# Reading a nanobody interface on Spo0A

The starting design is a nanobody that rests its three binding loops, CDR1, CDR2 and CDR3, against helices and a neighbouring loop of the sporulation initiation factor Spo0A from an unclassified Clostridium.

Target sequence: MKTAKKVEHLIRRLGANGSYIGFHFTVAAVTKSIKDRRLLLYITKGVYLEVALENNTTVKCVERDIRTVIEVIWKYGDRELLNLVAGRELKEKPNNREFIDMLARFVEEEEPESRDAAITEADIKEDIKEADIKEDP

Starting nanobody: QVKLEESGGGLVQAGRSLRLSCAASEHTFRRYTLGWFRQAPGKERESVAVIRSPSGSTSYADSVKGRFTISRDNAKKTLYLQMNSLKPEDTAVYYCAAKGVFDDEFSSWGQGTQVTVSS

A model of the two together, with the target as the first chain:
């Protein structure tokens, strides 16, 4: 199953679907963050911007619509599954970054070959180097 | 796909007990819904017991309720089936199976272990 389909399946299991405007934005944001974690480090200019450009919308709309999906999941969704995905019992609603990060991690761990290779020291060092250049003003 | 290996089968007298184990290789073991299935000669494979993730809820076939207990040890990545008050009708190859978060049905299966109950 393709990564994006796994992400979509998980979000449906959590309690959101295509009737929510932000559903597809959320799937895209998580999928992009699996492929390139640096996009999540720079959430506004990284993952939100990429999703906004692909969908002819704004960063503000992407942020808001993802936040709405997370709120629906928190209020009406499968909390036990959400806690499993988080790896802990959540005491409060996760923000957008936290939610995208924990879903990305969960899906990555379910991909055996990619999971083993992706957690190498090289990946960590590369992210730190890129973040230092791009985020440090 | 998680790799599964059953053990603990064998020949046992009716009325006695047997414990099956199923070892898994995945560090994400706790995420899987797990089950025991069995297939007697000339019959279709049937569900015996299921333990669901993340809830931990269990379900049993009517023919084994009160006699069999499914359990799991996430630290040891092992699924168990405690089989008490065994009957000749319980004779079958027993399979462990796993269903991941992204699966609609059980997709990973062990090779099976034979349980034979003599009268």

Every structure and binding outcome here is computed, and none comes from measurement. Residues are numbered sequentially along each chain, without an antibody numbering scheme.

In the binder's CDR1, Glu26 and His27 engage target Arg115, and Thr28 lies against target Glu109. Binder Arg31 touches target Leu84 and Phe106, hydrogen-bonds to the latter's backbone, and forms salt bridges with Glu109 and Glu110. In CDR2, Pro54 meets target Glu80 and Leu84. In CDR3, Val101 contacts target His9, Arg13 and Phe106, while Phe102 sits among target Lys6, His9, Phe106 and Glu110.

Each step edits the best binder so far, called the parent sequence.

## CDR2 and the CDR3 side chains

Q: Step 1 makes T33S and S53V. Binder Thr33 has no stable contact with the target, and Ser53 only grazes target Leu84. What happens?

A: The pair is predicted to strengthen binding, and both edits enter the parent sequence. Val53 rests against target Leu84, while Ser33 stays out of contact. Binder Arg30 gains a hydrogen bond to the Leu84 backbone as Arg31 leaves that residue. Covering a leucine with a nonpolar side chain is the likely benefit, though neither edit is tested alone.

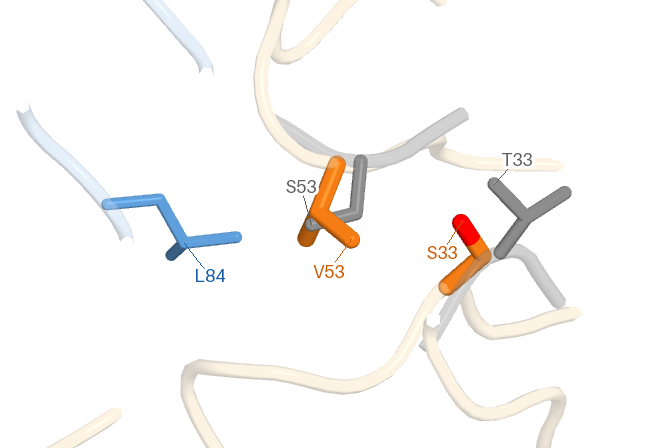
S53V and T33S are shown with target Leu84, with old side chains gray, new ones orange and the target blue. The close-ups each come from a single predicted structure, whose polar contacts are dashed; the description keeps to bonds found in a majority of the models.

Q: Binder Pro54 lies against target Glu80, Leu81 and Leu84, and binder Phe102 against target Lys6, His9 and Phe106. How do P54R and F102W fare in step 2?

A: They are predicted to weaken binding greatly, so the parent sequence stays. No reliable pose emerges from which to read new contacts. Arginine may suit the two leucines less well than a compact proline, or tryptophan may be too bulky for its site.

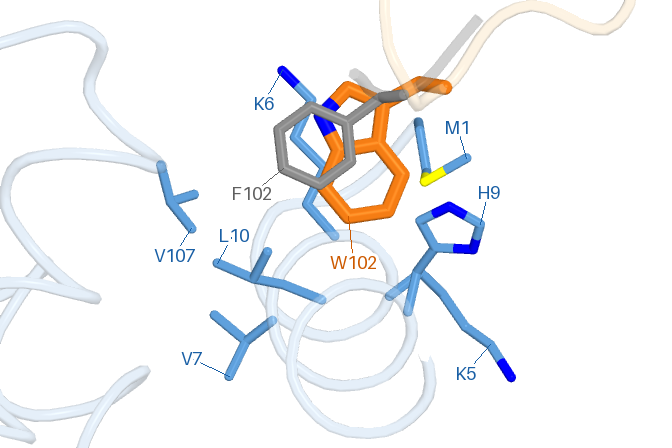
F102W is overlaid on the parent pose near target Lys6, His9, Leu10 and Val107.

Q: Step 3 combines V101I and F102Y. Binder Val101 touches target Phe106 and hydrogen-bonds through its backbone to Arg13, while binder Phe102 meets target Lys6, His9 and Phe106. What follows?

A: The edits are predicted to be harmless but bring no gain, and are not kept. Ile101 retains valine's contacts and adds a backbone hydrogen bond to target His9. Tyr102 holds target Lys6 and His9 but trades Phe106 for Glu110. Similar shapes probably explain the tolerance.

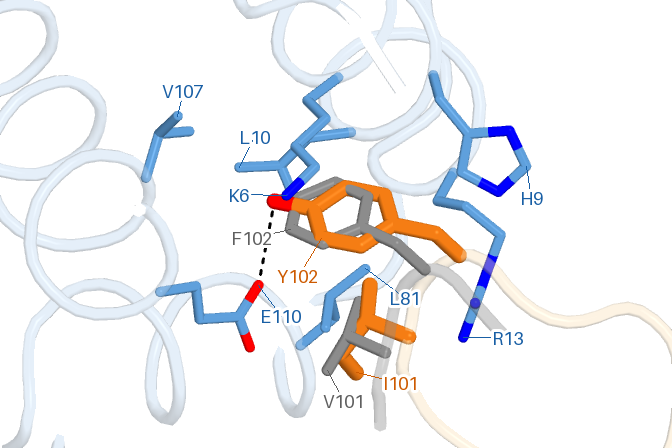
V101I and F102Y appear with target Lys6, His9, Arg13 and Glu110.

## CDR1 and CDR3 around target Phe106

Q: Binder Glu26 now sits near the like charge of target Glu109. Binder Arg31 touches target Phe106 and Glu109 and hydrogen-bonds to the Phe106 backbone. What do E26D and R31I do in step 4?

A: The combination is predicted to be very harmful and is discarded, with no dependable placement of the binder. Aspartate keeps the negative charge, while isoleucine lacks arginine's reach, charge and hydrogen-bond donors, a plausible cost beside an acidic loop.

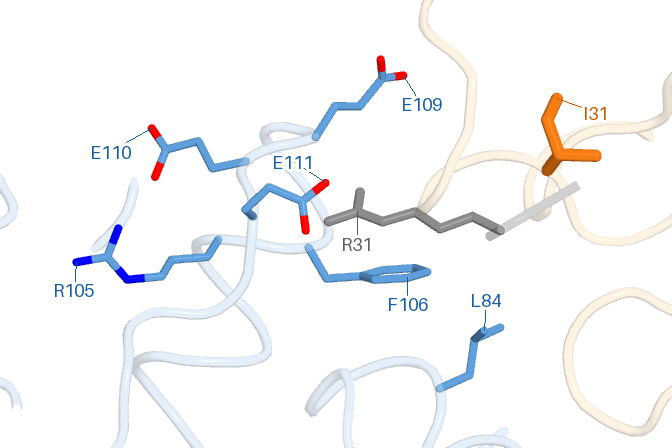
R31I is laid onto the parent pose beside target Phe106, Glu109, Glu110 and Glu111.

Q: Step 5 makes T28I and V101F. Binder Thr28 skims target Glu109 and Glu111, and binder Val101 contacts target Arg13 and Phe106. How does the design respond?

A: Predicted binding is about unchanged, and the parent sequence stands. In a shifted pose, Phe101 reaches target His9, Leu10, Arg13, Leu81 and Phe106, while Ile28 has no lasting contact. Binder Arg30, Arg31 and Phe102 gain contacts with target Glu109, Glu110 and Val107 respectively, but binder Val53 leaves target Leu84. Gains and losses may cancel.

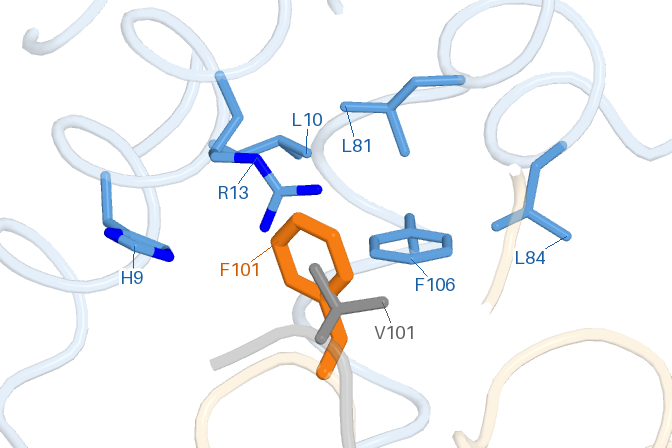
V101F is shown among target His9, Leu10, Arg13, Leu81 and Phe106.

Q: Binder Arg30 and Arg31 hydrogen-bond to the backbones of target Leu84 and Phe106 respectively. What comes of R30I and R31M in step 6?

A: This is predicted to weaken binding sharply, and neither edit is kept. The pose is uncertain. Methionine offers a long, flexible chain, but the pair removes two positive charges that probably complement the target's glutamates.

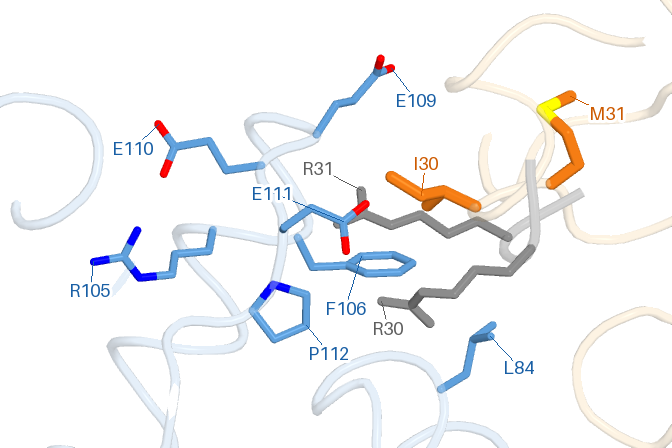
R30I and R31M are overlaid on the parent pose near target Leu84, Phe106 and Glu109.

Q: Step 7 pairs R31Y with F102M. Both original binder residues touch target Phe106, with Arg31 also on target Glu109 and Phe102 on target Lys6 and His9. What is the effect?

A: The pair is predicted to be very harmful and is dropped. No trustworthy pose results. Losing either the charge at position 31 or the flat ring at 102 could be responsible.

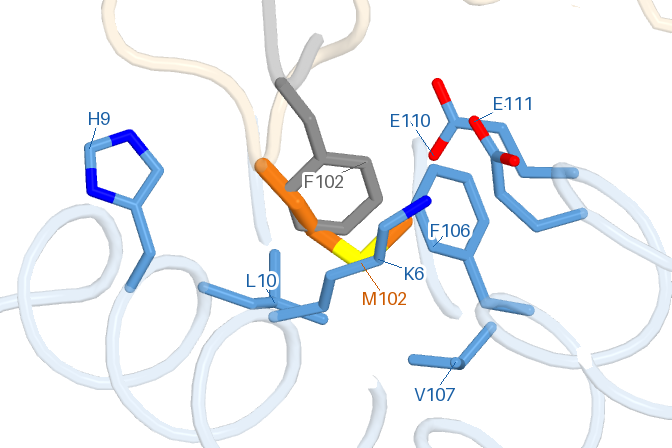
F102M is drawn with target Lys6, His9, Leu10, Phe106 and Val107.

Q: In step 8, R31V replaces the binder arginine against target Phe106 and Glu109, and V101E replaces the valine against target Arg13 and Phe106. How does it go?

A: Together they are predicted to weaken binding severely, and the parent sequence remains. The binder finds no convincing position. Although target Arg13 could partner a glutamate, the surroundings are largely nonpolar, and the loss of binder Arg31 might explain the result by itself.

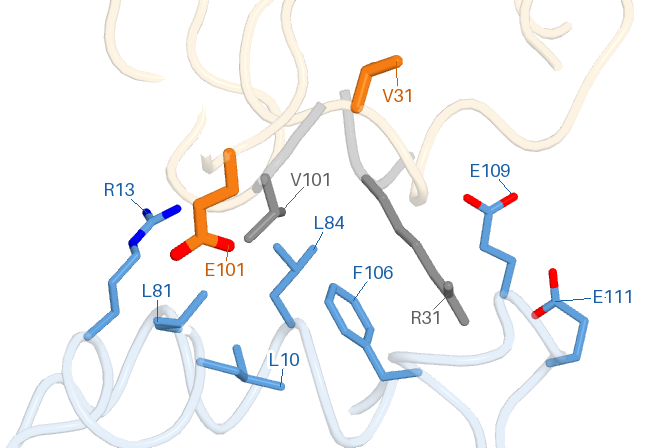
V101E and R31V are laid onto the parent pose with target Arg13, Leu81, Phe106 and Glu109.

Q: Step 9 makes R31N and F102D, changing two binder side chains that flank target Phe106. What should we expect?

A: The edits are predicted to be strongly harmful and are left behind. With no settled pose, the reason is a guess: aspartate cannot cover the surface that a phenyl ring does, and a more negative binder may suit the acidic loop poorly.

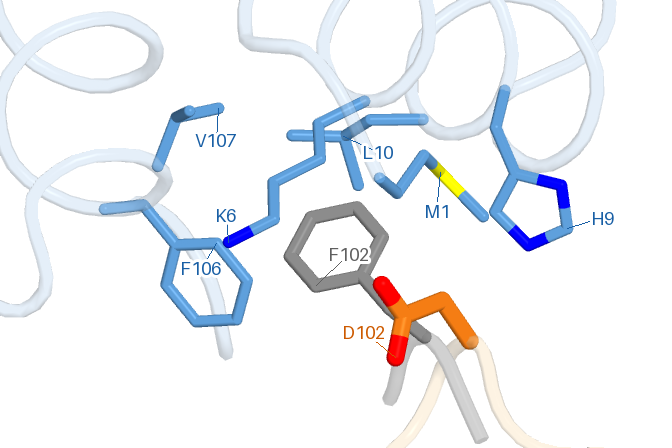
F102D is overlaid on the parent pose among target Lys6, His9, Leu10 and Phe106.

Q: Step 10 applies R30K and R31K to the binder arginines that bond to the backbones of target Leu84 and Phe106. What does lysine do here?

A: Even this conservative exchange is predicted to weaken binding greatly, and it is not adopted. No clear pose emerges. Since charge is preserved, arginine's longer reach or its flat guanidinium group, with several hydrogen-bond donors, probably matters at one or both positions.

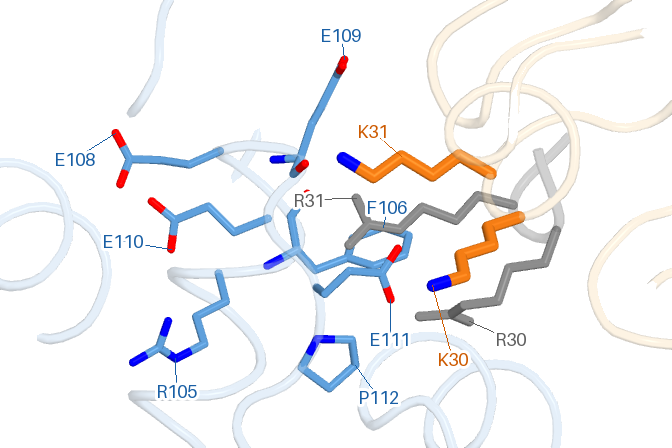
R30K and R31K are placed on the parent pose near target Phe106, Glu109, Glu110 and Glu111.

Q: Binder Ser55 brushes target Glu80, and binder Phe102 lies on target Lys6, His9 and Phe106. How do S55T and F102N fare in step 11?

A: They are predicted to be very harmful and are set aside. The pose is unreliable even with both arginines intact. Replacing a large ring with a small polar amide is the likelier cause, though threonine may contribute.

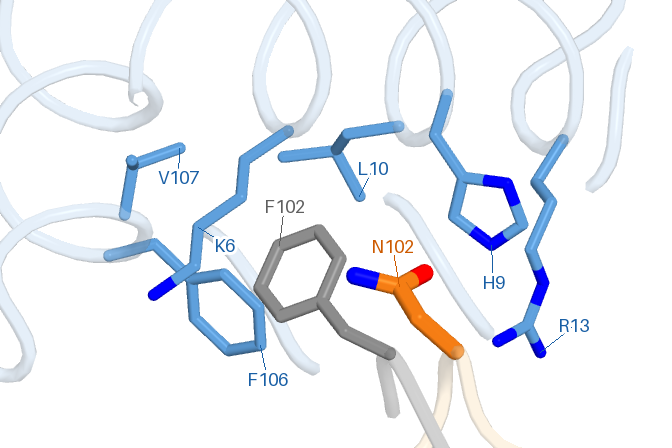
F102N is laid onto the parent pose beside target Lys6, His9, Phe106 and Val107.

Q: Step 12 makes R30G and R31N, where binder Arg30 contacts target Leu84 and binder Arg31 contacts target Phe106 and Glu109. What results?

A: The pair is predicted to weaken binding greatly, so the parent sequence holds. The binder shifts, and Gly30 makes no stable contact. Asn31 still touches target Phe106 and hydrogen-bonds to Glu110. Binder Thr28 also bonds to target Glu110, and binder Val101 reaches target Leu81. These additions apparently cannot replace what the long, charged side chains supply.

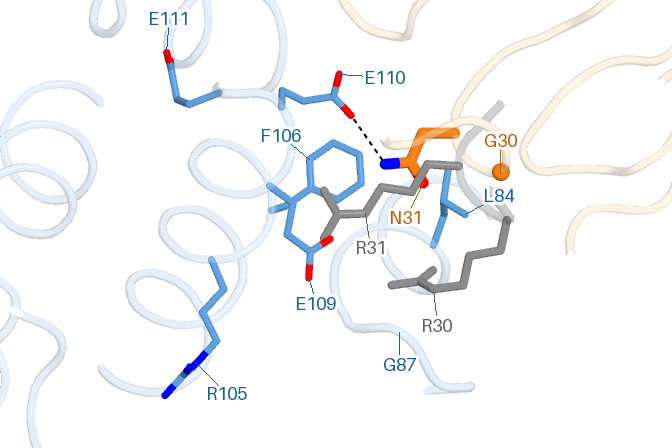
R30G and R31N appear with target Leu84, Phe106, Glu109 and Glu110.

## The surface beside target Arg13

Q: Binder His27 hydrogen-bonds to the backbone of target Glu109, and binder Val101 meets target Arg13 and Phe106. What do H27I and V101D bring in step 13?

A: They are predicted to be harmful and are not retained. Asp101 keeps valine's contacts but forms no salt bridge with target Arg13. Ile27 has no steady partner, and binder Phe102 loses target Phe106. The missing hydrogen bond, or a charge beside nonpolar residues, may account for the decline.

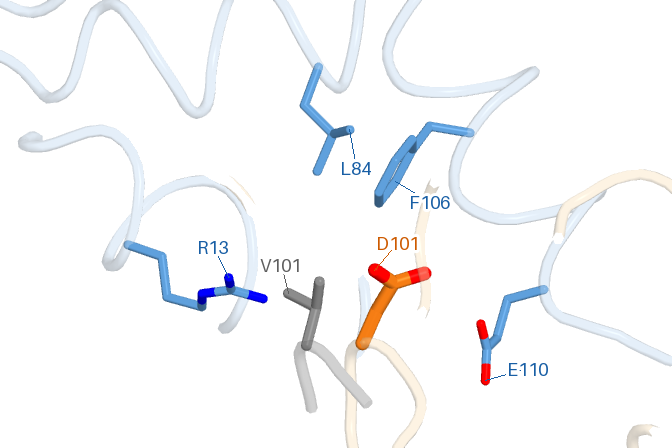
V101D is shown with target Arg13, Leu84, Phe106 and Glu110.

Q: Step 14 combines S55Y, at the binder's light contact with target Glu80, and V101D, beside target Arg13 and Phe106. How does this pairing do?

A: It is predicted to weaken binding severely and is dropped, with no credible pose. Because the fall exceeds that of the other V101D variant, a bulky tyrosine at position 55 may carry its own cost.

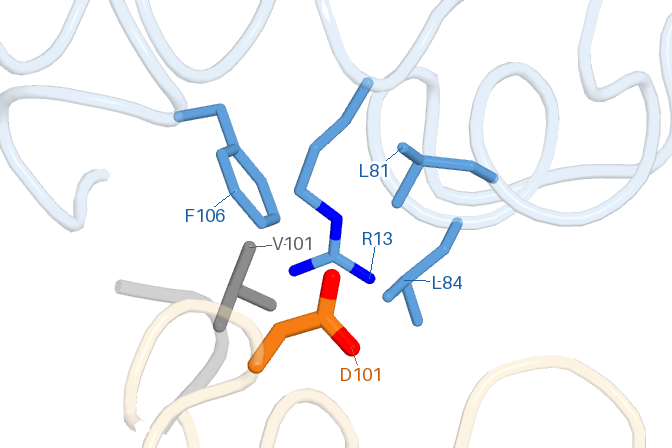
V101D is overlaid on the parent pose near target Arg13, Leu81, Leu84 and Phe106.

Q: Step 15 makes P54L and V101Y. Binder Pro54 covers target Glu80, Leu81 and Leu84, while binder Val101 contacts target Arg13 and Phe106. What happens?

A: The edits are predicted to weaken binding, and the parent sequence stays. Tyr101 touches target Leu10, Leu81 and Phe106 and hydrogen-bonds to Arg13. Leu54 keeps both target leucines but loses Glu80. As the pose shifts, binder Tyr32 gains target Glu109 and binder Phe102 gains target Val107, but binder Arg30 and Val53 both release target Leu84. That loosening may outweigh the gains.

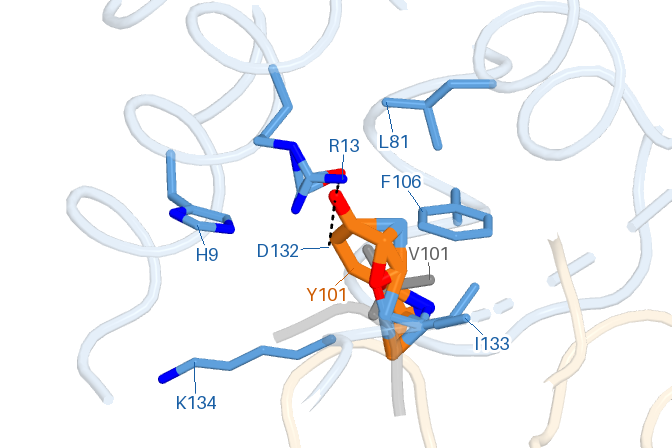
V101Y is drawn with target His9, Arg13, Leu81 and Phe106.

Q: Step 16 pairs S55A with V101F. Binder Ser55 grazes target Glu80, and binder Val101 sits by target Arg13 and Phe106. What is the result?

A: The pair is predicted to be helpful, and both edits join the parent sequence. Phe101 lies against target Leu10, Arg13, Leu81 and Phe106, while Ala55 still only grazes target Glu80. Binder Phe102 adds target Val107, although binder Arg31 loses its bond to the target Phe106 backbone and its contact with Glu109.

The ring probably fills this largely nonpolar site better than valine. Yet V101F gives no net gain in step 5, where the pose shifts and Val53 loses its contact, so the accompanying edit appears to matter.

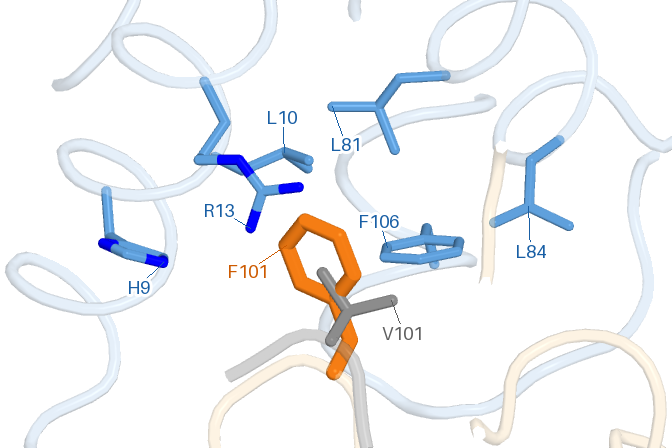
V101F appears among target Leu10, Arg13, Leu81 and Phe106.

## The target's acidic loop

Q: Binder Tyr32 now hydrogen-bonds to target Glu109, and binder Ala55 skims target Glu80. What do Y32K and A55S do in step 17?

A: They are predicted to weaken binding and are not kept. Lys32 forms a salt bridge with target Glu110, and Ser55 remains marginal. In the shifted pose, binder Arg31 gains a salt bridge with target Glu109 but loses its bond to the Glu110 backbone. Binder Phe101 picks up target Glu110, and binder Glu26 escapes the like charge of target Glu109. These mostly attractive changes do not explain the outcome.

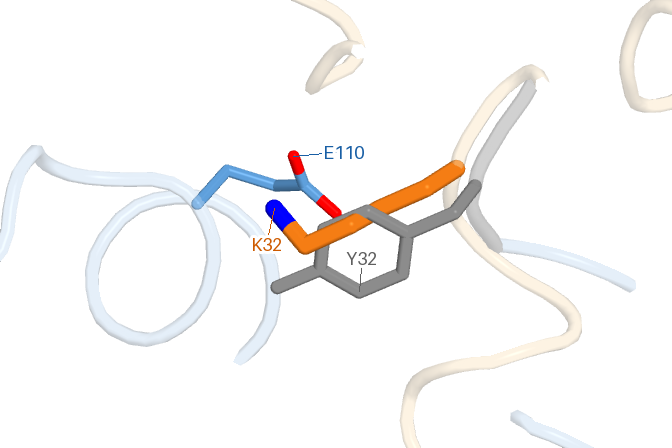
Y32K is shown with target Glu110, with the old binder laid onto the new pose.

## The whole interface

The best design comes from step 16 and carries T33S, S53V, S55A and V101F. Together these edits are predicted to strengthen binding greatly over the start, with moderate confidence in the modelled interface.

Final nanobody: QVKLEESGGGLVQAGRSLRLSCAASEHTFRRYSLGWFRQAPGKERESVAVIRVPAGSTSYADSVKGRFTISRDNAKKTLYLQMNSLKPEDTAVYYCAAKGFFDDEFSSWGQGTQVTVSS

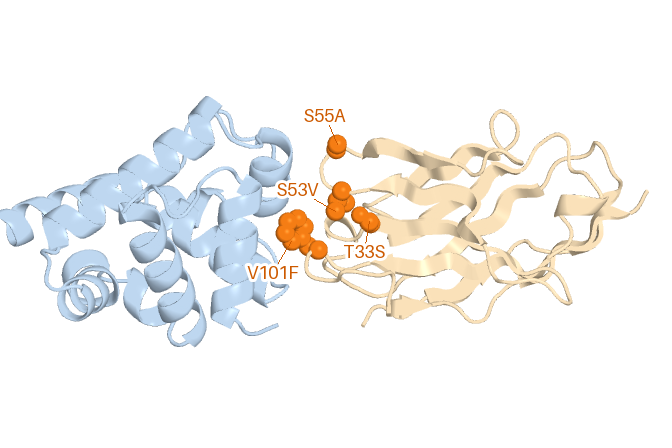
The final complex shows the target in pale blue and the binder in pale orange, with side chains that differ from the start as orange spheres.

The predictions favor nonpolar side chains over the target's helices. Binder Phe101 covers target Leu10, Arg13, Leu81 and Phe106, and binder Phe102 covers target Lys6, His9, Leu10, Phe106 and Val107. A six-membered ring seems to suit position 102, where tyrosine is also tolerated alongside Ile101. In CDR2, compact Val53 and Pro54 cover the area around target Leu84, with a small residue at 55.

Beside the acidic loop, the predictions favor keeping both CDR1 arginines. In the final model, binder Arg30 forms a salt bridge with target Glu111, while binder Arg31 touches target Phe106 and bonds to the Glu110 backbone. Binder His27 and Tyr32 add contacts with target Glu111 and Glu109 respectively.

Since all edits come in pairs, these preferences remain inferences. The predictions argue against replacing binder Arg31, exchanging the arginine pair for lysines, placing an acid at 101, or putting a small polar residue at 102. They also caution against judging an edit by its new salt bridges alone, because the whole binder can shift.